# Side-chain edits in a minibinder designed against a PepSY domain-containing protein

The starting design is a 63-residue minibinder that meets its target, a PepSY domain-containing protein from Burkholderiales, mainly through its first helix and third strand. All structures are models, and the effects on binding are estimated from them without experimental testing.

Target sequence: MTLSRTSRLRALRGALPVAVATSVLTLWSAAAAAAPKIPKVSVGIEKCIPTVLAKHPGTVLQVVLKPEDGKPVWEIEVDGKDGKLWDVECSGATGKIVESEQRFKSADEPGFKEKVKVSETDATKTALAKHPGKVERVEYEVESDGTPVYEFDIEQDNGDDVRVEVDAVTGKLREAHPELLEIGRLPK

Starting design: DDAEVAELLRLLAAIAAYHNPANPNRIIELLEATEEDQDDGGSIVTVIGEDDDGDVYRIILRR

Predicted starting complex, target first:
Amino acid sequence: MTLSRTSRLRALRGALPVAVATSVLTLWSAAAAAAPKIPKVSVGIEKCIPTVLAKHPGTVLQVVLKPEDGKPVWEIEVDGKDGKLWDVECSGATGKIVESEQRFKSADEPGFKEKVKVSETDATKTALAKHPGKVERVEYEVESDGTPVYEFDIEQDNGDDVRVEVDAVTGKLREAHPELLEIGRLPK
Amino acid sequence: DDAEVAELLRLLAAIAAYHNPANPNRIIELLEATEEDQDDGGSIVTVIGEDDDGDVYRIILRR
């Protein structure tokens, strides 16, 4: 049986001290011992979020936990006070920022558009040729080295969701990373 | 599984606090909690909560 019920729960109000976050991390580790339910992470979002916001002040839109090179990485998307969308990676092992990338709302936005040599349409064809399915979302980012990238979230025909990147200069498919945990505010 | 939902709801509350730090007394109400088995033997857990300002938050856990 799945968690297919709806109920109303209330979070306790008051100060949200960092100590609550530490307890959550300990619980994650305990759960992983028997059957992994939530990934084991040495440094939780409670450390990573303040670290990211110190570098890129703004509003946290989404937090994703993903593996990179066998290590946990918190990917934190910030709607920056500078008017830019930042995708910041914070190590779940060290609590340090490992990369900051700028995200864009569309392929036509300045800062993305002039770097692109492969259309979104062609990139979509490339992604779907490898991973047939339905494109659920397209994201546009410029990596720290200046490379524009399309990121596709695909609901594949075989039932597995995949995230696929296409280099917007070369048109080459790049590795998809599984997203283990995603937390964010839903748009209205 | 109820303990897992409670844990995920605490994560939602933590994220909601960073999303709008001007409202430190927010309450998160659970709107939905589901788990769906995948063909590869894993599962996807989805938890949706609403704060007292009407903002809706979602957690997706793939395990």
């Amino acid at each position: 049986m799945t968690l297919s019920r709806t109920s109303r729960l209330r979070a306790l109000r008051g100060a949200l001290p960092v100590a609550v976050a530490t307890s959550v991390l300990t619980l994650w580790s305990a759960a992983a011992a028997a059957a992994p339910k939530i990934p084991k992470v040495s440094v939780g979002i409670e450390k990573c979020i303040p670290t990211v916001l110190a570098k890129h002040p703004g509003t946290v839109l989404q937090v994703v936990l993903k593996p990179e090179d066998g290590k946990p990485v918190w990917e934190i998307e910030v709607d920056g006070k500078d008017g830019k969308l930042w995708d910041v990676e914070c190590s779940g092992a060290t609590g340090k920022i490992v990369e900051s990338e700028q995200r864009f709302k569309s392929a036509d936005e300045p800062g993305f558009k002039e770097k692109v040599k492969v259309s979104e349409t062609d990139a979509t064809k490339t992604a779907l040729a490898k991973h047939p399915g339905k494109v659920e979302r397209v994201e546009y980012e410029v990596e720290s080295d200046g490379t524009p990238v399309y990121e596709f979230d695909i609901e594949q025909d075989n039932g597995d969701d995949v995230r696929v990147e296409v280099d917007a200069v070369t048109g080459k498919l790049r590795e998809a990373h599984p997203e283990l945990l995603e937390i964010g505010r839903l748009p209205k | 599984d109820d303990a897992e939902v409670a844990e995920l709801l605490r994560l939602l509350a933590a994220i909601a606090a960073y999303h709008n730090p001007a409202n430190p007394n927010r309450i998160i109400e659970l709107l939905e909690a589901t788990e769906e088995d995948q063909d590869d033997g894993g599962s996807i857990v989805t938890v949706i909560g609403e704060d007292d300002d009407g903002d809706v938050y979602r957690i997706i856990l793939r395990r």

Binder strand 3 pairs with a target strand, with backbone hydrogen bonds joining binder Val56, Arg58, Ile60 and Arg62 to target Leu186, Gly184, Glu182 and Leu180, respectively. Alongside it, binder helix 1 covers a largely hydrophobic surface formed by target Ile45, Ile49, Pro50, Val63 and Ile183. Each variant is made from, and compared with, the best design up to that point, called the working design.

## 1. L11F/R62A

Binder Leu11, in helix 1, rests against target Ile183, and binder Arg62, in strand 3, pairs its backbone with target Leu180. When L11F/R62A is put into the binder, predicted affinity falls, and the edits are dropped. The variant cannot be placed reliably on the target. Phenylalanine may crowd the helix interface, or the arginine side chain may be missed, but the two effects cannot be separated.

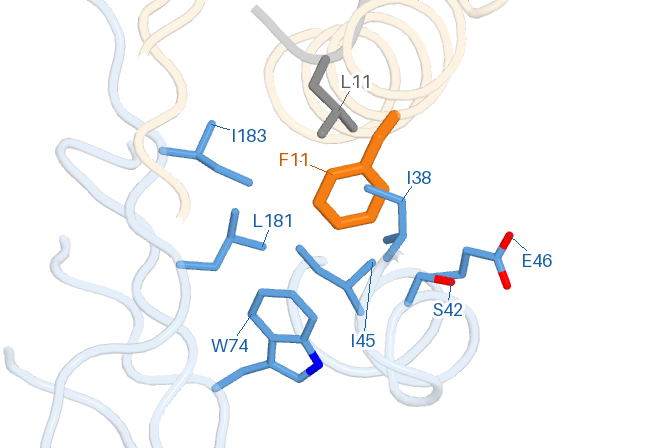
The L11F site near target Ile38, Ile45, Leu181 and Ile183, with the old side chain in gray, the new one in orange and target residues in blue. Each close-up shows one of several predicted models, with close polar atoms joined by dashes; the text counts only contacts that most of the models share.

## 2. R26P

Binder Arg26 lies in a loop and has no consistent contact with the target. The modeled interface after R26P is plausibly as stable as before, so the working design is unchanged. The binder shifts, but Pro26 finds no steady partner either, which may be why the loss of charge and backbone freedom matters little.

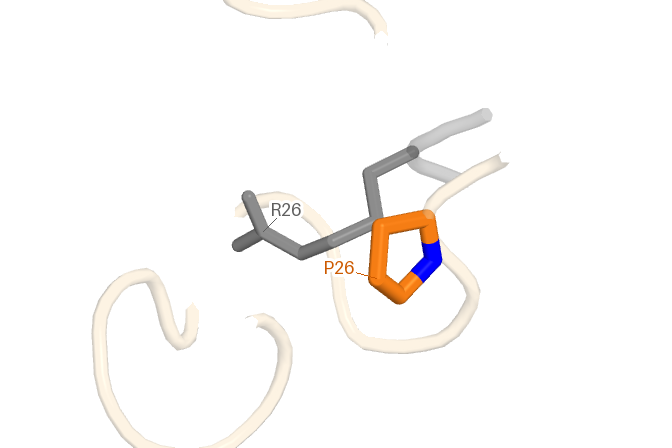
The R26P site, with the old binder superimposed on the new pose and no target residue near enough to draw.

## 3. A33V

Binder Ala33, in strand 1, makes no lasting target contact. A33V essentially leaves predicted binding as it was and is not retained. Val33 only grazes target Leu9, probably burying too little surface to matter. In the shifted pose, binder Glu4 meets target Ile38 and binder Arg10 forms a salt bridge with target Glu46, without evident net benefit.

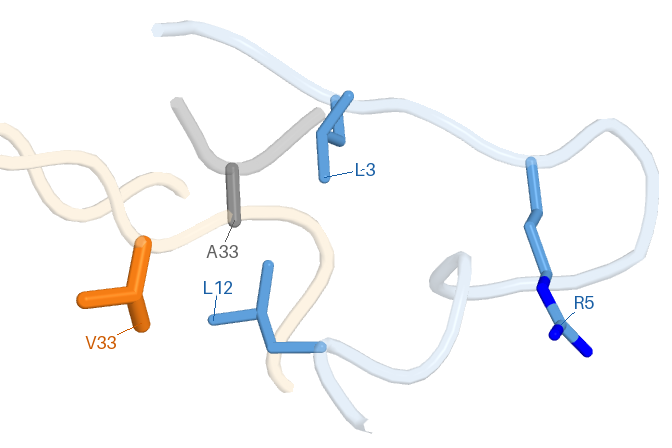
The A33V site with target Leu3, Arg5 and Leu12.

## 4. L30K

Binder Leu30, also in strand 1, has no regular partner on the target. The L30K variant is predicted to bind less strongly than the working design and is set aside. Its position on the target is uncertain, so contacts do not explain the loss. One possibility is that leucine supports the binder's own fold in a way that charged lysine cannot.

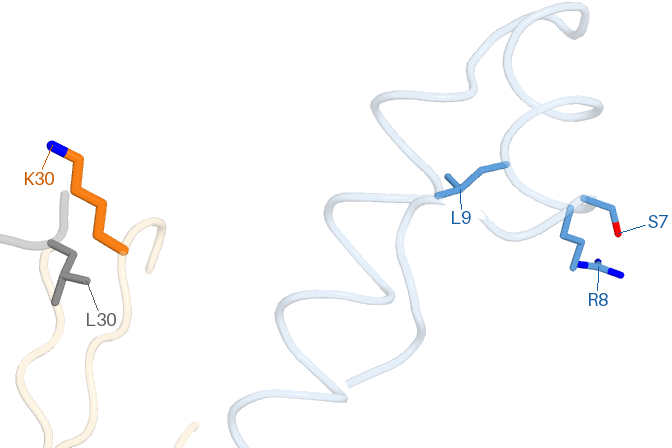
The L30K site with target Ser7, Arg8 and Leu9.

## 5. A14I

Binder Ala14 sits in helix 1 without steadily touching the target. When A14I is introduced, predicted affinity rises sharply, and this variant becomes the working design.

Ile14 lies against target Ile45 and Glu46. As the pose adjusts, binder Tyr18 reaches target Leu53, binder Glu4 meets target Ile38, and binder Arg10 forms a salt bridge with target Glu46. The last two contacts also appear with A33V, where they bring no gain. The likelier explanation is therefore that the larger hydrophobic side chain fills space against the target helix that alanine leaves empty.

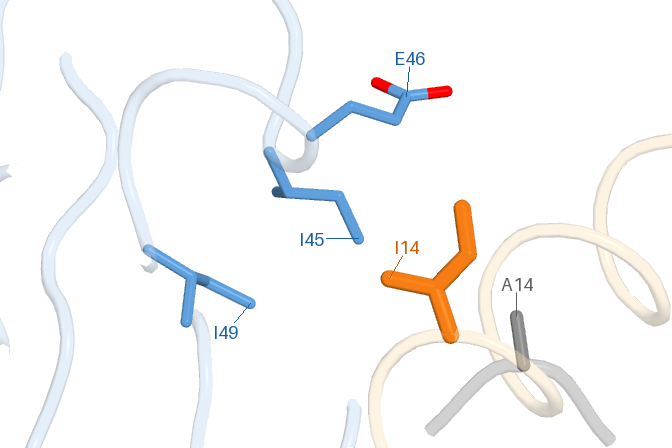
The A14I site with target Ile45, Glu46 and Ile49.

## 6. Y57E

Binder Tyr57, in strand 3, lies against target Arg185. The modeled interface after Y57E is plausibly far less stable, and tyrosine stays.

Glu57 still touches target Arg185, adding a salt bridge to it and a hydrogen bond to its backbone. However, the binder moves: its Leu11 leaves target Ile183, and its His19 trades contact with target Thr59 and a hydrogen bond to Arg185 for a hydrogen bond to the target Val60 backbone. A charge pair apparently cannot replace the aromatic ring, perhaps because the ring helps seat the whole binder.

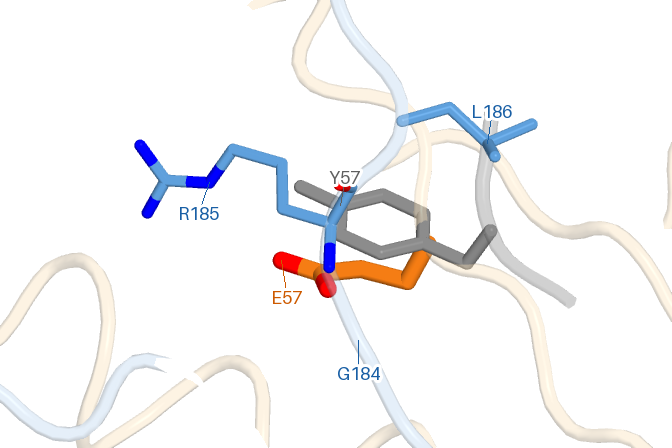
The Y57E site with target Gly184, Arg185 and Leu186.

## 7. I59F

Binder Ile59, in strand 3, nestles against target Leu181 and Ile183. The effect of I59F is to reduce predicted binding greatly, and the edit is discarded. No dependable bound arrangement emerges. Isoleucine is β-branched and well suited to a strand, and a phenyl ring may be too bulky for this space.

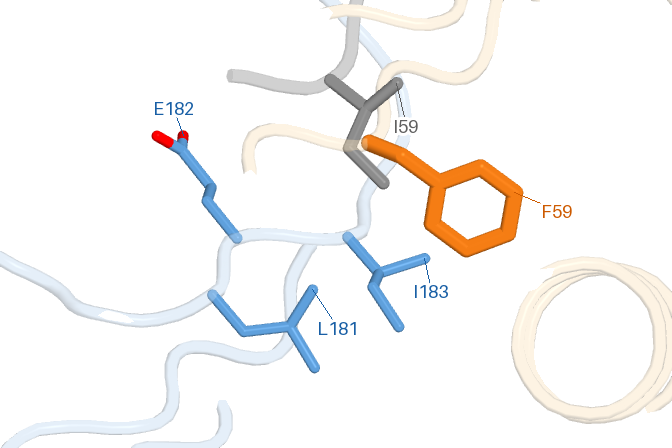
The I59F site with target Leu181, Glu182 and Ile183.

## 8. D1G/R26P

Binder Asp1, at the N-terminus, just brushes target Lys37, while binder Arg26 has no steady contact from its loop. The D1G/R26P variant is predicted to bind far more strongly than the working design, and both edits are carried forward.

Neither new residue consistently touches the target, but the pose changes. Binder Tyr18 and His19 gain hydrogen bonds to the backbone of target Val60, and binder Pro21 replaces His19 against target Thr59. Binder Arg62 loses a salt bridge with target Glu182. The benefit seems indirect, possibly through better seating of the end of helix 1. R26P alone is about neutral in the starting design, but neither edit is tested singly alongside Ile14, so the credit belongs to the pair.

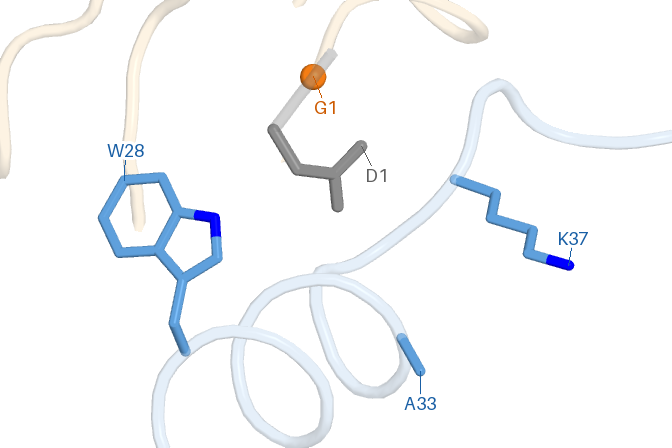
The D1G site with target Trp28, Ala33 and Lys37.

## 9. Y18F/Y57R

Binder Tyr18, in helix 1, contacts target Ile49, Leu53 and Val60 and shares a backbone hydrogen bond with Val60. Binder Tyr57 covers target Gly184 and Arg185. With Y18F/Y57R in the binder, predicted affinity falls steeply, and neither edit is kept.

The models give no trustworthy placement. Arg57 would remove an aromatic ring and put a positive charge beside target Arg185, while Phe18 would lack the tyrosine hydroxyl. Either change could contribute.

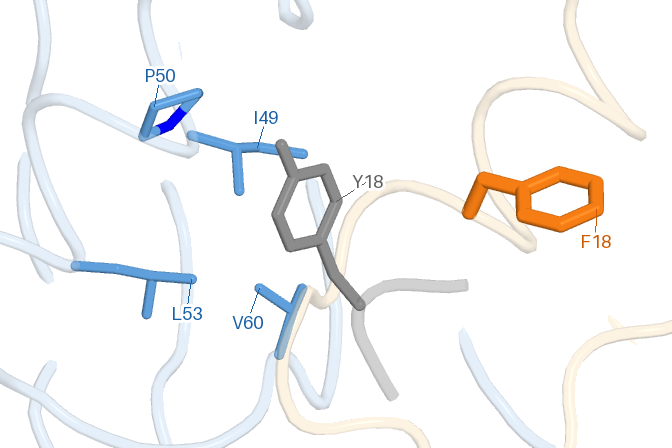
The Y18F site with target Ile49, Pro50, Leu53 and Val60, with the variant superimposed on the earlier design's pose.

## 10. Y57I

Here binder Tyr57, lying over target Gly184 and Arg185, is changed alone. After Y57I, the computed interface is plausibly much less stable, and the edit is rejected.

Ile57 touches target Gly184 but no longer Arg185. The binder shifts and gains contacts near its N-terminus, but its Ile14 leaves target Glu46 and its Val56 loses the backbone hydrogen bond to target Leu186. Together with the glutamate and arginine variants, this suggests that the position needs tyrosine's broad, flat side chain and that hydrophobicity alone is insufficient.

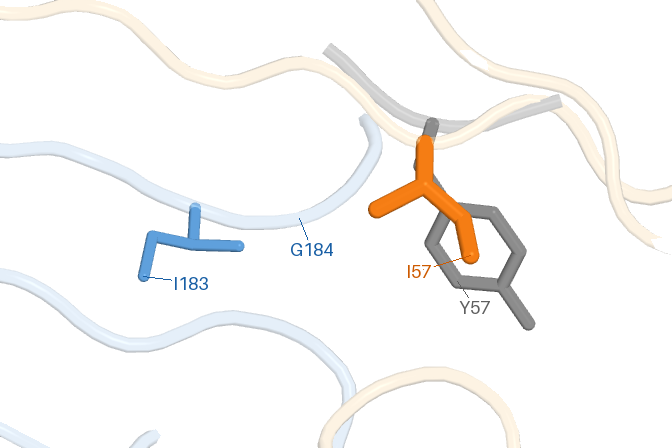
The Y57I site with target Ile183 and Gly184, with the old binder overlaid on the new pose.

## 11. I60V

Binder Ile60, in strand 3, pairs its backbone with target Glu182. I60V leaves expected binding essentially unchanged and is not adopted. Val60 keeps the hydrogen bond despite a shift in pose. The contact is through the main chain, so a smaller β-branched residue probably serves equally well.

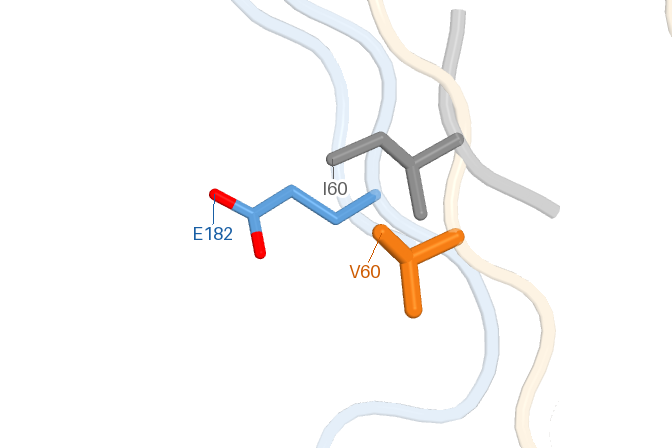
The I60V site with target Glu182.

## 12. E7M/Y18W

In helix 1, binder Glu7 touches target Ile38, and binder Tyr18 contacts target Ile49, Leu53 and Val60. The E7M/Y18W variant is predicted to bind far less strongly than the working design, which is retained.

Met7 has no stable target contact. Trp18 lies against target Ile49, Pro50 and Leu53 but loses Val60, including the backbone hydrogen bond. Binder Leu11, His19 and Pro21 also lose their respective contacts with target Ile45, Val60 and Thr59. The larger indole may displace the helix, although a contribution from E7M cannot be excluded.

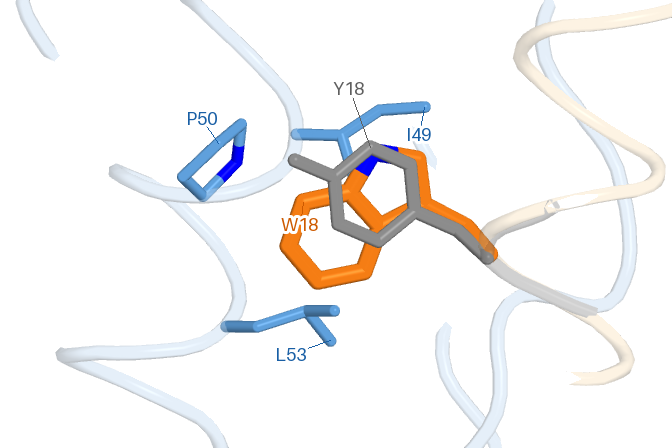
The Y18W site with target Ile49, Pro50 and Leu53, with the old binder overlaid on the new pose.

## 13. I15F

Binder Ile15, in helix 1, touches target Ile45, Val63 and Ile183. When I15F is put into the binder, predicted affinity rises, and the edit joins the working design.

Phe15 gives up target Ile45 but spans target Val60, Leu61, Gln62, Val63, Ile183 and Gly184. In the adjusted pose, binder Ile48, Ile59 and Leu61 gain contacts with target Leu186, Leu181 and Pro39, respectively. Binder Leu11 leaves target Ile183, and binder Tyr57 leaves target Gly184. The ring probably covers the surface of these target strands more fully than isoleucine does.

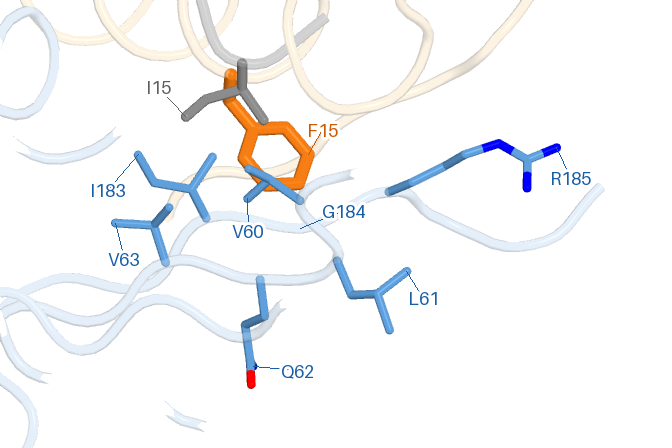
The I15F site with target Val60 to Val63 and Ile183 to Arg185.

## 14. L8Y

Binder Leu8, in helix 1, leans on target Ile38. The modeled interface after L8Y is plausibly about as stable as before, and leucine stays. Tyr8 keeps that contact, reaches target Pro36 and hydrogen-bonds to the backbone of target Lys37. Binder Leu11 also meets target Ile38. These additions involve a target loop, where the cost of restricting motion and displacing water may offset them.

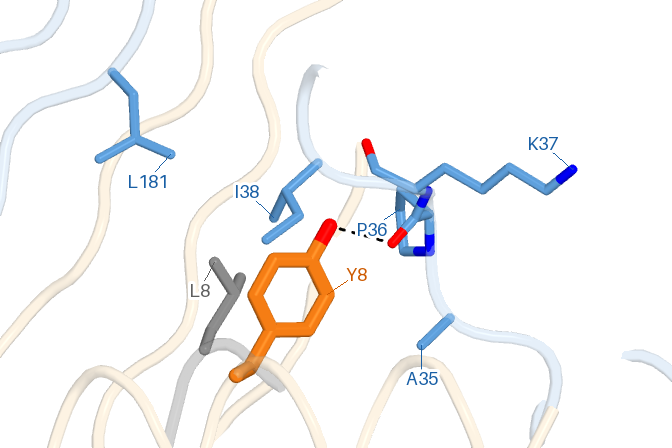
The L8Y site with target Pro36, Lys37 and Ile38.

## 15. R62K

Binder Arg62 joins strand 3 to target Leu180 through a backbone hydrogen bond. R62K leaves predicted binding much as it was and is not carried forward. Lys62 preserves that bond and also rests against target Leu180. With both charge and strand pairing conserved, the interface probably changes too little to matter.

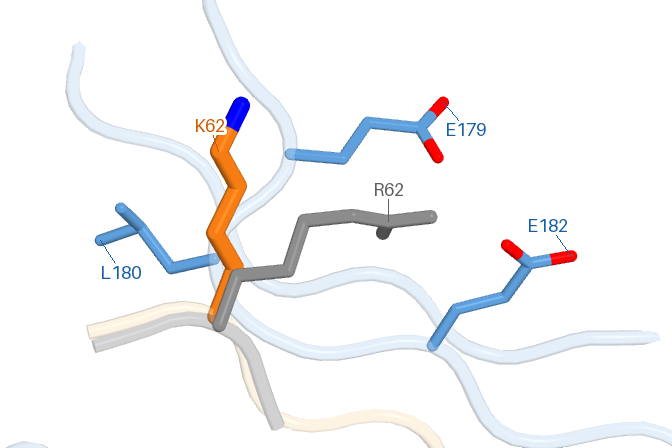
The R62K site with target Glu179, Leu180 and Glu182.

## Final design and target preferences

The best design overall is variant 13, which carries D1G/A14I/I15F/R26P. It is predicted to bind far better than the starting design, and its interface is modeled with confidence.

Final sequence: GDAEVAELLRLLAIFAAYHNPANPNPIIELLEATEEDQDDGGSIVTVIGEDDDGDVYRIILRR

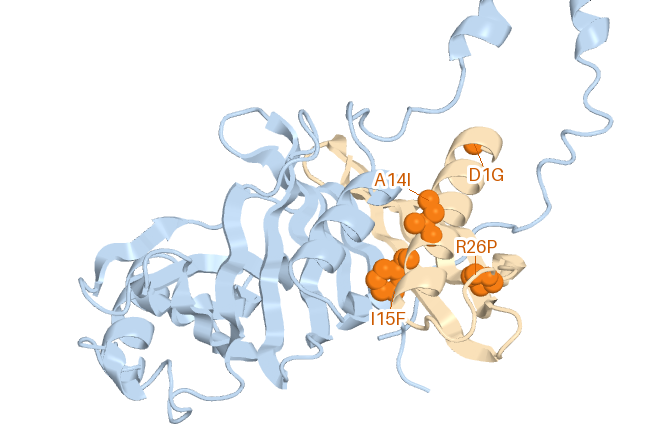
The final complex, with the target in pale blue, the binder in pale orange and side chains that differ from the start as orange spheres.

The predictions favor a binder that pairs a strand with target Leu180 to Leu186 and fits a helix closely against the neighboring hydrophobic surface. On the binder helix, they favor isoleucine at 14 against target Ile45 and Glu46, and phenylalanine at 15 across the target strands. They also support keeping binder Tyr18 beside target Val60, although its replacements are tested only with other edits. On the binder strand, they favor aromatic Tyr57 against target Arg185 and compact, hydrophobic Ile59 against target Leu181 and Ile183. Binder Gly1 and Pro26 are favored as a pair, apparently for indirect reasons.

Binder positions 60 and 62 pair through the backbone and tolerate conservative edits, while larger side chains at 8 and 33 bring no predicted gain. The models argue against replacing the ring at 57, even to gain a salt bridge, and against phenylalanine at 59 or lysine at 30. They also disfavor L11F/R62A, Y18F/Y57R and E7M/Y18W as combinations.